# Mutating a minibinder against a DsbA-family protein

The target is a predicted dithiol-disulfide isomerase of the DsbA family, from Paenibacillaceae.

Target sequence: MLIEVYHDLLCPWCRIGRRHLEIALREWQPLSGREAVVRYSPYLLHPDVPPEGLPFRSAMAARLGGRAALRRTLRHVTQDGQALGLTFRFDRIARLPSTRLAHQALLLTPVKDQAAFADELSRRYFEEGENIGELPIITEAGTAAGWNAQELLERLQHDDGRVELEAQLELGRRIGLDGVPLFIFEGQYALSGAYPHPELLLLLKRLGQLLR

Starting binder: MLKEIIKKFAEELSKIMTKKKDPSNKPTGDEEKAKEIAKERLKEFEEELKKAKDEEERKVIKDLIEVIKDFLESASVTYLPLLIFVIKKKLNK

The two are predicted to dock like this:
């Protein structure tokens, strides 16, 4: 089963959604006797963020309708993540990053290794508060996906992956992508949002019946 | 008949779906109203199953009844998009 995941690395529900999908697939694959191939496709929630990033709290409060709304959202995300073994330390985040270079690096990465890279980038951002728009952070995170850090640095300094990033962002616009996470199963069924893994497992079983 | 019930169901559910999404990118909609509609259509499909003699038609009705029951028993709106997808797929058969 091919599953295309549209995501942004600064999106906490994308991290939560990936974990739920991983748990569901761990159960579904033995039950079904089938394997899933998961491909990650870029979306920029905040395409206006400059390369240096923006101050996190003020930028996110402006986008979420105030500091009280931001605090409520961050509390709920943190609770949901905790149930899944995901740590969120929003108190450590100083900058809302540009994710363009991180998406370029992810697109240069073999499909089989993309999940590990996305997980490490998300961990460094959400758990450690690192700015994943910075080249040293991205290249160091890439070692979780099998990259040699100096090699990835050189690729990104030459702007490798930019053409593919722009092509993938254009493809998302053409299919009407207006938010993430979005999961596309077998190129036929689109599921918008982060859903609990028991519900994803039931969906996978139903899709296996309907799409064959 | 069956195709008209399926078409009515698809139209009713489409009217209650909104393009607004929550912060996790899940679609929003009136789940309670969707369940009310689903309960009424379930009764109609159960009556159609009693009358249906064709095996292909019976399979379509049984598949719809099963998915509607799954939706009615769920605590999540995950099943509403799936229910709409199944309805549209059966309508094209």
């Amino acid at each position: 089963m091919l599953i295309e995941v549209y995501h942004d690395l600064l999106c906490p529900w994308c991290r939560i959604g990936r974990r739920h999908l991983e748990i569901a697939l761990r159960e579904w694959q033995p039950l079904s006797g089938r394997e899933a191939v998961v491909r990650y496709s870029p979306y920029l929630l905040h395409p206006d963020v400059p390369p240096e990033g923006l101050p996190f709290r003020s930028a996110m409060a402006a986008r979420l309708g105030g500091r009280a709304a931001l605090r409520r959202t961050l509390r709920h995300v943190t609770q949901d993540g905790q149930a899944l073994g995901l740590t969120f330390r929003f108190d450590r985040i100083a900058r809302l990053p540009s994710t363009r270079l991180a998406h370029q690096a992810l697109l240069l990465t073999p499909v089989k290794d993309q999940a590990a890279f996305a997980d490490e980038l998300s961990r460094r951002y959400f758990e450690e508060g690192e700015n994943i728009g910075e080249l040293p952070i991205i290249t160091e995170a890439g070692t979780a996906a099998g990259w040699n850090a100096q090699e990835l640095l050189e690729r990104l300094q030459h702007d490798d992956g930019r053409v593919e990033l722009e092509a993938q962002l254009e493809l998302g616009r053409r299919i009407g992508l207006d938010g993430v996470p979005l999961f596309i199963f077998e190129g036929q069924y689109a599921l918008s949002g982060a859903y609990p893994h028991p519900e994803l497992l039931l969906l996978l079983k139903r899709l296996g019946q309907l799409l064959r | 008949m069956l195709k008209e019930i399926i078409k009515k169901f698809a139209e009713e559910l489409s009217k209650i779906m909104t393009k607004k999404k929550d912060p996790s990118n899940k679609p929003t909609g009136d789940e309670e109203k969707a369940k009310e509609i689903a309960k009424e259509r379930l009764k109609e499909f159960e009556e159609e199953l009693k009358k249906a003699k064709d095996e292909e038609e019976r399979k379509v009705i049984k598949d719809l009844i099963e998915v509607i029951k799954d939706f009615l028993e769920s605590a999540s709106v995950t099943y509403l998009p799936l229910l709409i997808f199944v309805i549209k797929k059966k309508l094209n058969k």

Every structure and binding effect described here is computed rather than measured.

## Mutant 1

Q: The binder's loop residue Lys26 touches target Gly193 and Tyr195 and hydrogen-bonds to the Ala194 backbone. What does K26R do?

A: Predicted affinity is higher, and this becomes the working design. Arginine keeps those contacts and also rests against target Ala194, so its broader tip may fit better. Binder Lys89 loses a hydrogen bond to target Leu210.

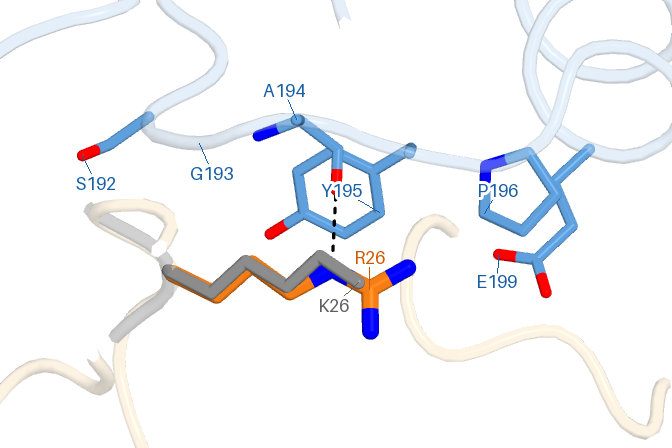
K26R beside target Gly193, Ala194 and Tyr195, with the old side chain gray, the new one orange and target residues blue. Only one of the repeated predictions is pictured each time, with dashes for its possible hydrogen bonds; only those that persist from model to model count as bonds in the text.

## Mutant 2

Q: In the same binder loop, Asn25 hydrogen-bonds to target Gly179, Pro181, Ser192 and Gly193. Binder Val86, in helix 4, touches target Leu210. What follows from N25H with V86I?

A: The mutant ranks far worse and is dropped. It cannot be placed reliably on the target; possibly histidine's ring disrupts asparagine's hydrogen-bond network.

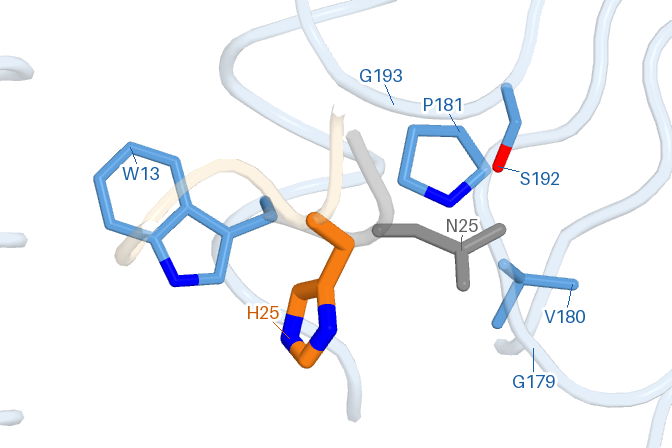
N25H beside target Gly179, Pro181 and Ser192.

## Mutant 3

Q: In binder helix 4, Thr78 touches target Tyr195 and Glu199, and binder Pro81 grazes target Tyr189. How do T78L and P81Q fare?

A: Computed binding goes up sharply, and both are kept. Leucine additionally reaches target Leu191 and Leu203, while glutamine hydrogen-bonds to target Tyr195 and the Ser192 backbone. Better hydrophobic burial, the new bonds or removing a helical proline could each contribute.

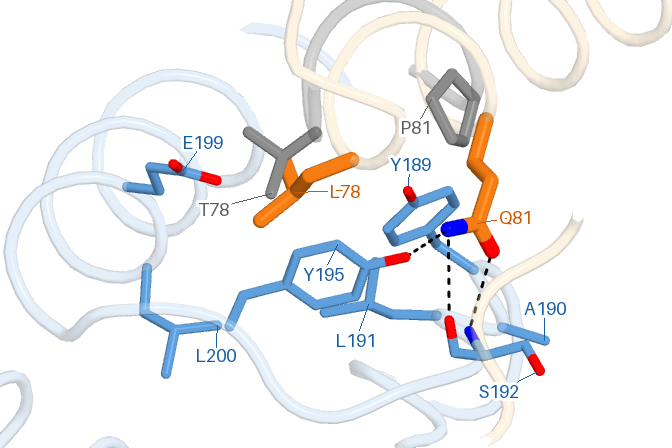
T78L and P81Q beside target Leu191, Ser192 and Tyr195.

## Mutant 4

Q: Binder Arg26 now touches target Tyr195 and bonds to the Ala194 backbone. What does R26V do?

A: It is predicted to impair binding, so arginine stays. Valine touches target Gly193 and Tyr195, but its side chain cannot donate a hydrogen bond, which is the likely cost.

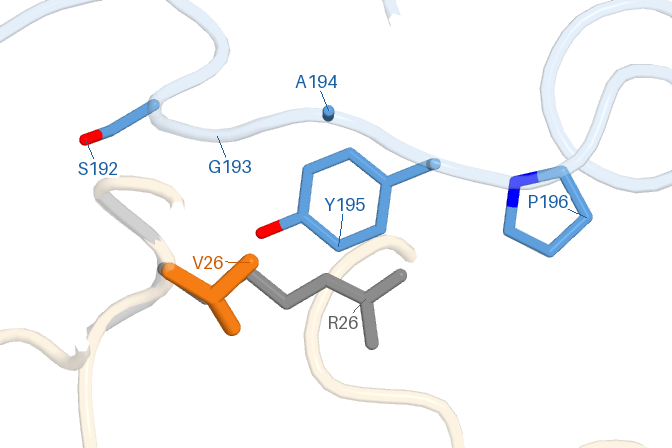
R26V beside target Gly193, Ala194 and Tyr195.

## Mutant 5

Q: Asp70, in binder helix 3, forms a salt bridge with target Arg206. What happens with D70N?

A: Predicted affinity is lower, and aspartate stays. Asparagine has a similar shape and still hydrogen-bonds to that arginine, suggesting that the negative charge itself matters.

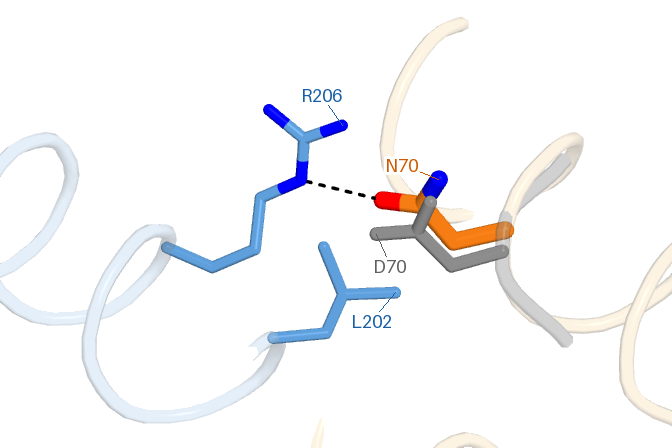
D70N beside target Leu202 and Arg206.

## Mutant 6

Q: Binder Val67 grazes target Leu210, and binder Leu78 sits against target Leu191, Tyr195, Glu199 and Leu203. What about V67A with L78I?

A: The pair ranks worse and is set aside. Isoleucine keeps the same partners, alanine has no lasting contact, and binder Leu82 loses target Leu210. The contacts leave it unclear which mutation is responsible.

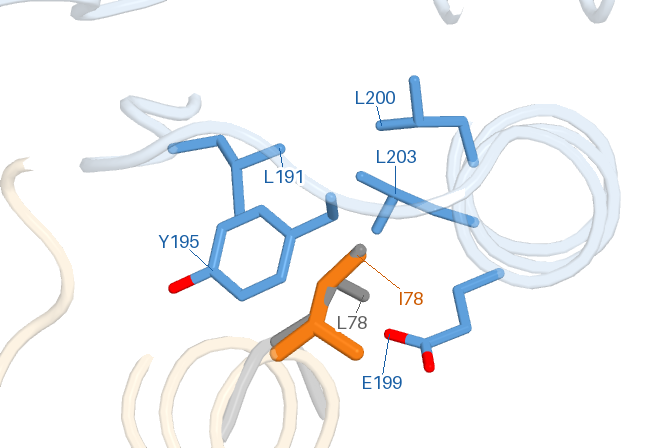
L78I beside target Leu191, Tyr195 and Leu203.

## Mutant 7

Q: Binder Lys21 forms a salt bridge with target Asp178 and, like binder Asn25 and Gln81, hydrogen-bonds to target Ser192. How do K21Y, N25M and Q81R fare?

A: Computed binding goes down steeply, and none is kept. No dependable binding arrangement emerges, perhaps because several polar anchors around the same serine change at once.

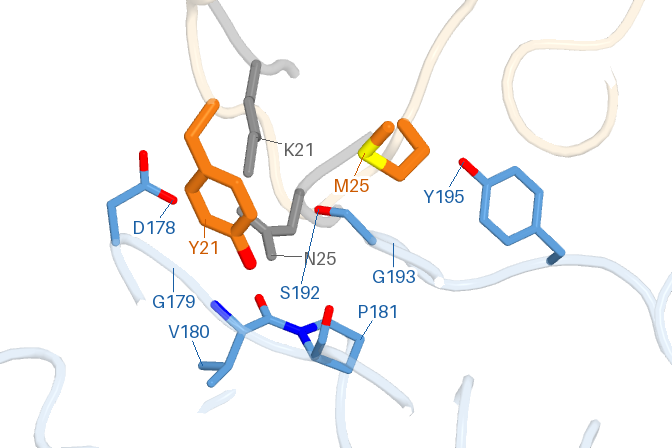
N25M and K21Y, overlaid on the earlier design's pose, beside target Asp178, Gly179 and Ser192.

## Mutant 8

Q: The binder's loop residue Pro23 brushes target Trp13, its Asp70 pairs with target Arg206, and its Gln81 bonds to target Ser192 and Tyr195. What do P23M, D70L and Q81W do?

A: They are predicted to destabilize the complex greatly and are discarded. The binder's placement is uncertain, but hydrophobic replacements at 70 and 81 plausibly forfeit the salt bridge and hydrogen bonds.

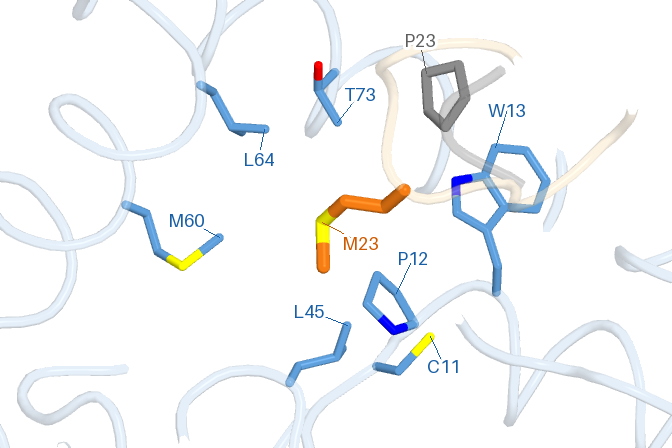
P23M beside target Pro12, Trp13 and Leu64.

## Mutant 9

Q: Binder Asp70 pairs with target Arg206, and binder Leu78 covers the patch around target Leu191 and Leu203. What follows from D70Y with L78I?

A: Predicted affinity is far lower, so neither is kept. Isoleucine holds the patch and adds target Leu200, but tyrosine finds no steady partner. As with D70N, the missing salt bridge probably contributes.

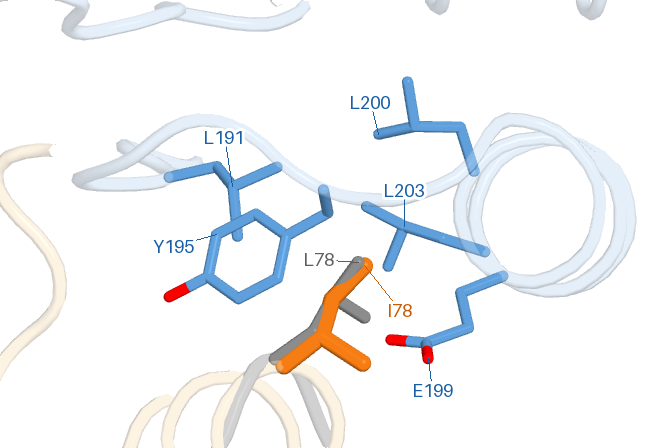
L78I beside target Leu191, Leu200 and Leu203.

## Mutant 10

Q: Binder Arg26 bonds to target Ala194. In helix 4, binder Leu82 lies against target Tyr189, Leu203, Arg206 and Leu210, and binder Lys89 skims target Gln188 and Leu210. What about R26L, L82D and K89V?

A: This mutant ranks far worse and is dropped. Its contacts cannot be assigned reliably. Burying aspartate among hydrophobic residues is probably costly, though that effect is not isolated.

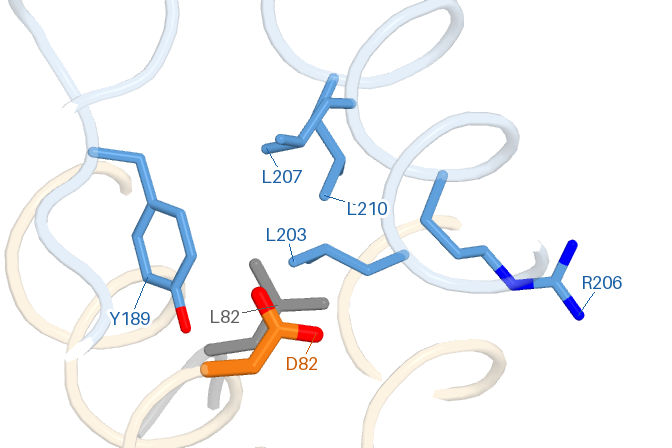
L82D, overlaid on the earlier design's pose, beside target Tyr189, Leu203 and Leu210.

## Mutant 11

Q: Binder Arg26 bonds to target Ala194 and leans on target Tyr195. What does R26L do alone?

A: It is predicted to impair binding severely, and arginine stays. Like valine, leucine touches target Gly193 and Tyr195 without the hydrogen bond. Binder Lys21 and Ser24 also lose their polar links, so wider loop disruption may explain the larger penalty.

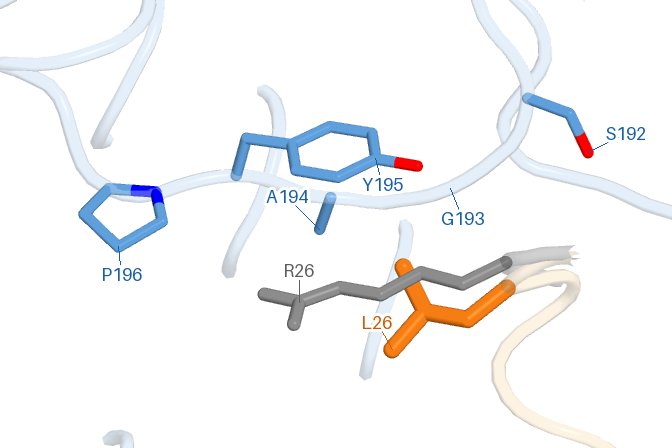
R26L beside target Gly193, Ala194 and Tyr195.

## Mutant 12

Q: Binder Pro23 lightly contacts target Trp13, while binder Arg26 engages target Ala194 and Tyr195. How do P23M and R26F fare?

A: Computed binding goes down sharply, and both are discarded. Methionine reaches target Pro12, Trp13, Met60 and Leu64, and phenylalanine meets target Trp13, Val180, Pro181 and Gly193. This extra packing apparently cannot offset the hydrogen bonds lost at binder positions 21, 24 and 26.

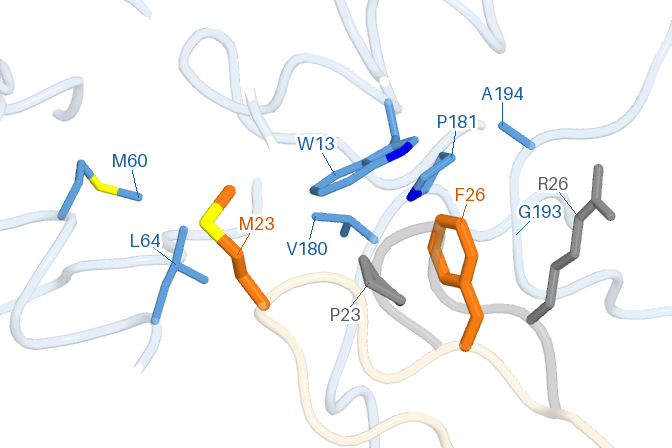
R26F and P23M beside target Trp13, Met60 and Val180.

## Mutant 13

Q: Binder Pro23 grazes target Trp13. Tyr79, in binder helix 4, touches target Glu199 and Leu202 and bonds to the former's backbone. What happens with P23E and Y79F?

A: They are predicted to stabilize the complex and join the working design. Glutamate rests against target Trp13, bonds to it through its own backbone, and hydrogen-bonds to target Thr73 and His76. Phenylalanine keeps the ring contacts without the hydrogen bond. The new loop bonds may explain the gain, although neither mutation is tested alone.

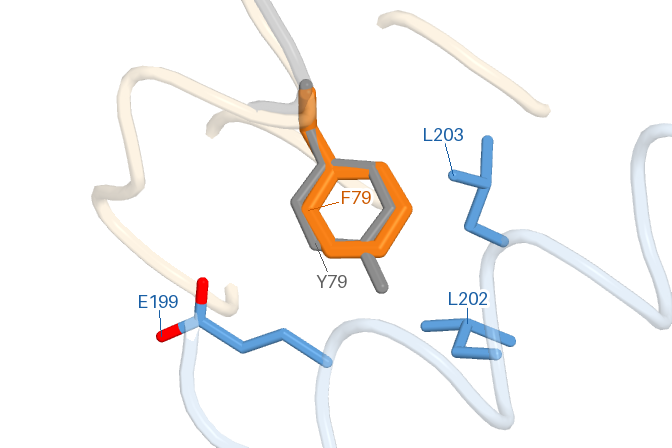
Y79F beside target Glu199, Leu202 and Leu203.

## Mutant 14

Q: The binder's Arg26 bonds to target Ala194, its Val77 skims target Tyr195, and its Leu78 contacts target Leu191, Tyr195, Glu199 and Leu203. What do R26W, V77F and L78A do?

A: Predicted affinity is much lower, and none is kept. Tryptophan touches only target Tyr195, which phenylalanine merely skims. Alanine gains a backbone bond to target Tyr189 but reaches neither leucine. Lost hydrophobic burial and lost loop bonds probably both count.

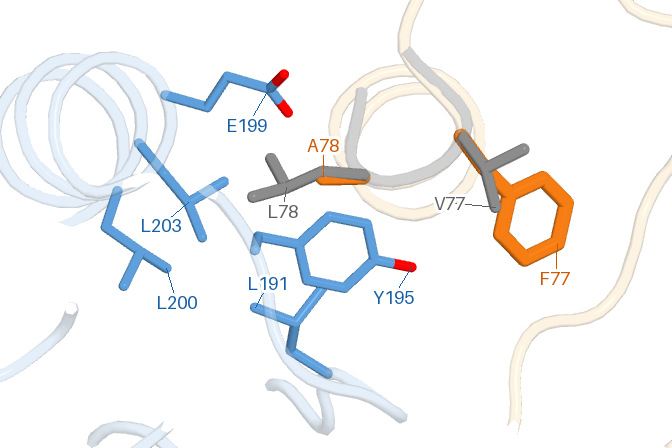
L78A and V77F beside target Leu191, Tyr195 and Leu203.

## Mutant 15

Q: Ser74, in binder helix 3, has no lasting target contact. In helix 4, binder Phe85 touches target Gln188, Tyr189 and Leu211, and binder Lys89 brushes target Gln188 and Leu210. What about S74T, F85Q and K89R?

A: The mutant ranks better and becomes the working design. Glutamine and arginine both touch target Tyr189 and bond to the backbones of target Ala190 and Gln188, respectively, so this strand may favor polar partners. Threonine only grazes target Leu202, but binder Val67 and Asp70 gain packing, which could also help.

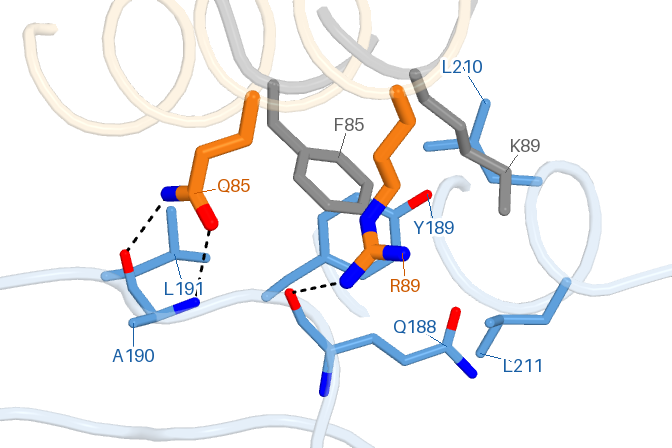
F85Q and K89R beside target Gln188, Tyr189 and Ala190.

## Mutant 16

Q: Binder Phe79 now lies across target Glu199, Leu202 and Leu203. What does F79V do?

A: It is predicted to destabilize the complex greatly, so phenylalanine stays. Valine retains only target Leu203 and seems too short to cover this helix face. Binder Glu23 and Arg26 also lose hydrogen bonds.

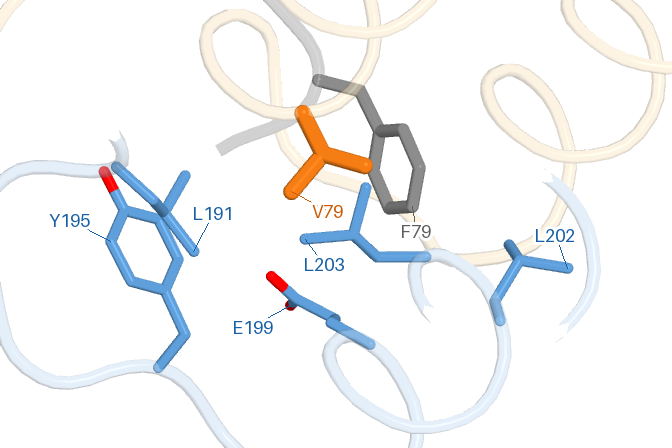
F79V beside target Glu199, Leu202 and Leu203.

## Mutant 17

Q: The binder's Asn25 bonds to target Gly179, Pro181, Ser192 and Gly193, its Phe79 covers target Glu199, Leu202 and Leu203, and its Gln81 bonds to target Ser192 and Tyr195. How do N25Q, F79N and Q81M fare?

A: Computed binding goes down steeply, and all are dropped. Binder Gln25 makes only glancing contacts, and Met81 makes no steady ones. Binder Asn79 bonds to target Tyr195 and Glu199 but loses target Leu202. Glutamine may be too long for the network at 25, though the other mutations could share the blame.

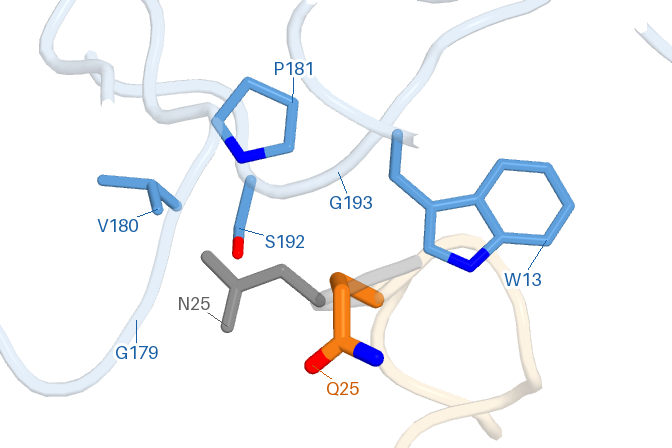
N25Q beside target Gly179, Pro181 and Ser192.

## The final design

Mutant 15 is the overall best and ranks far better than the start. It carries P23E, K26R, S74T, T78L, Y79F, P81Q, F85Q and K89R.

Final binder: MLKEIIKKFAEELSKIMTKKKDESNRPTGDEEKAKEIAKERLKEFEEELKKAKDEEERKVIKDLIEVIKDFLETASVLFLQLLIQVIKRKLNK

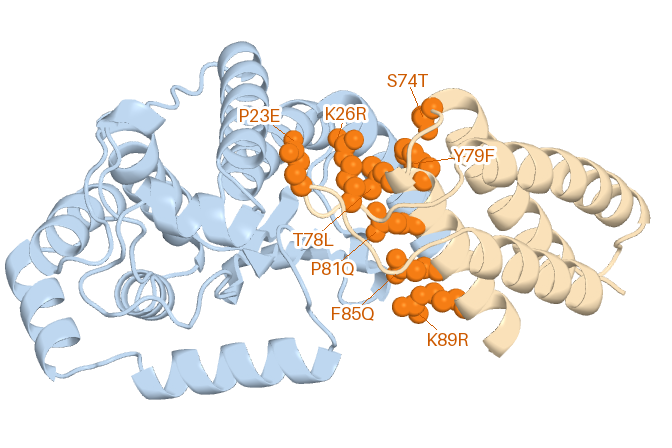
The final complex, with the target pale blue, the binder pale orange and side chains that differ from the start as orange spheres.

## What this target wants

In the binder's loop, the predictions favor polar side chains: Lys21 opposite target Asp178, Glu23 near target Thr73 and His76, and Asn25 and Arg26 bonding to the target's backbone. In helix 3, they favor a negative charge at 70, facing target Arg206.

Along binder helix 4, they favor Leu78, Phe79 and Leu82 over the hydrophobic surface around target Leu203. Beside these, hydrogen-bond donors at binder positions 81, 85 and 89 suit the target strand from Gln188 to Ser192.

Single mutations give the clearest evidence on what to avoid: hydrophobic replacements at 26, a neutral residue at 70 and a small side chain at 79. The other preferences, including leaving binder Asn25 intact, rest on combined mutations and are less certain.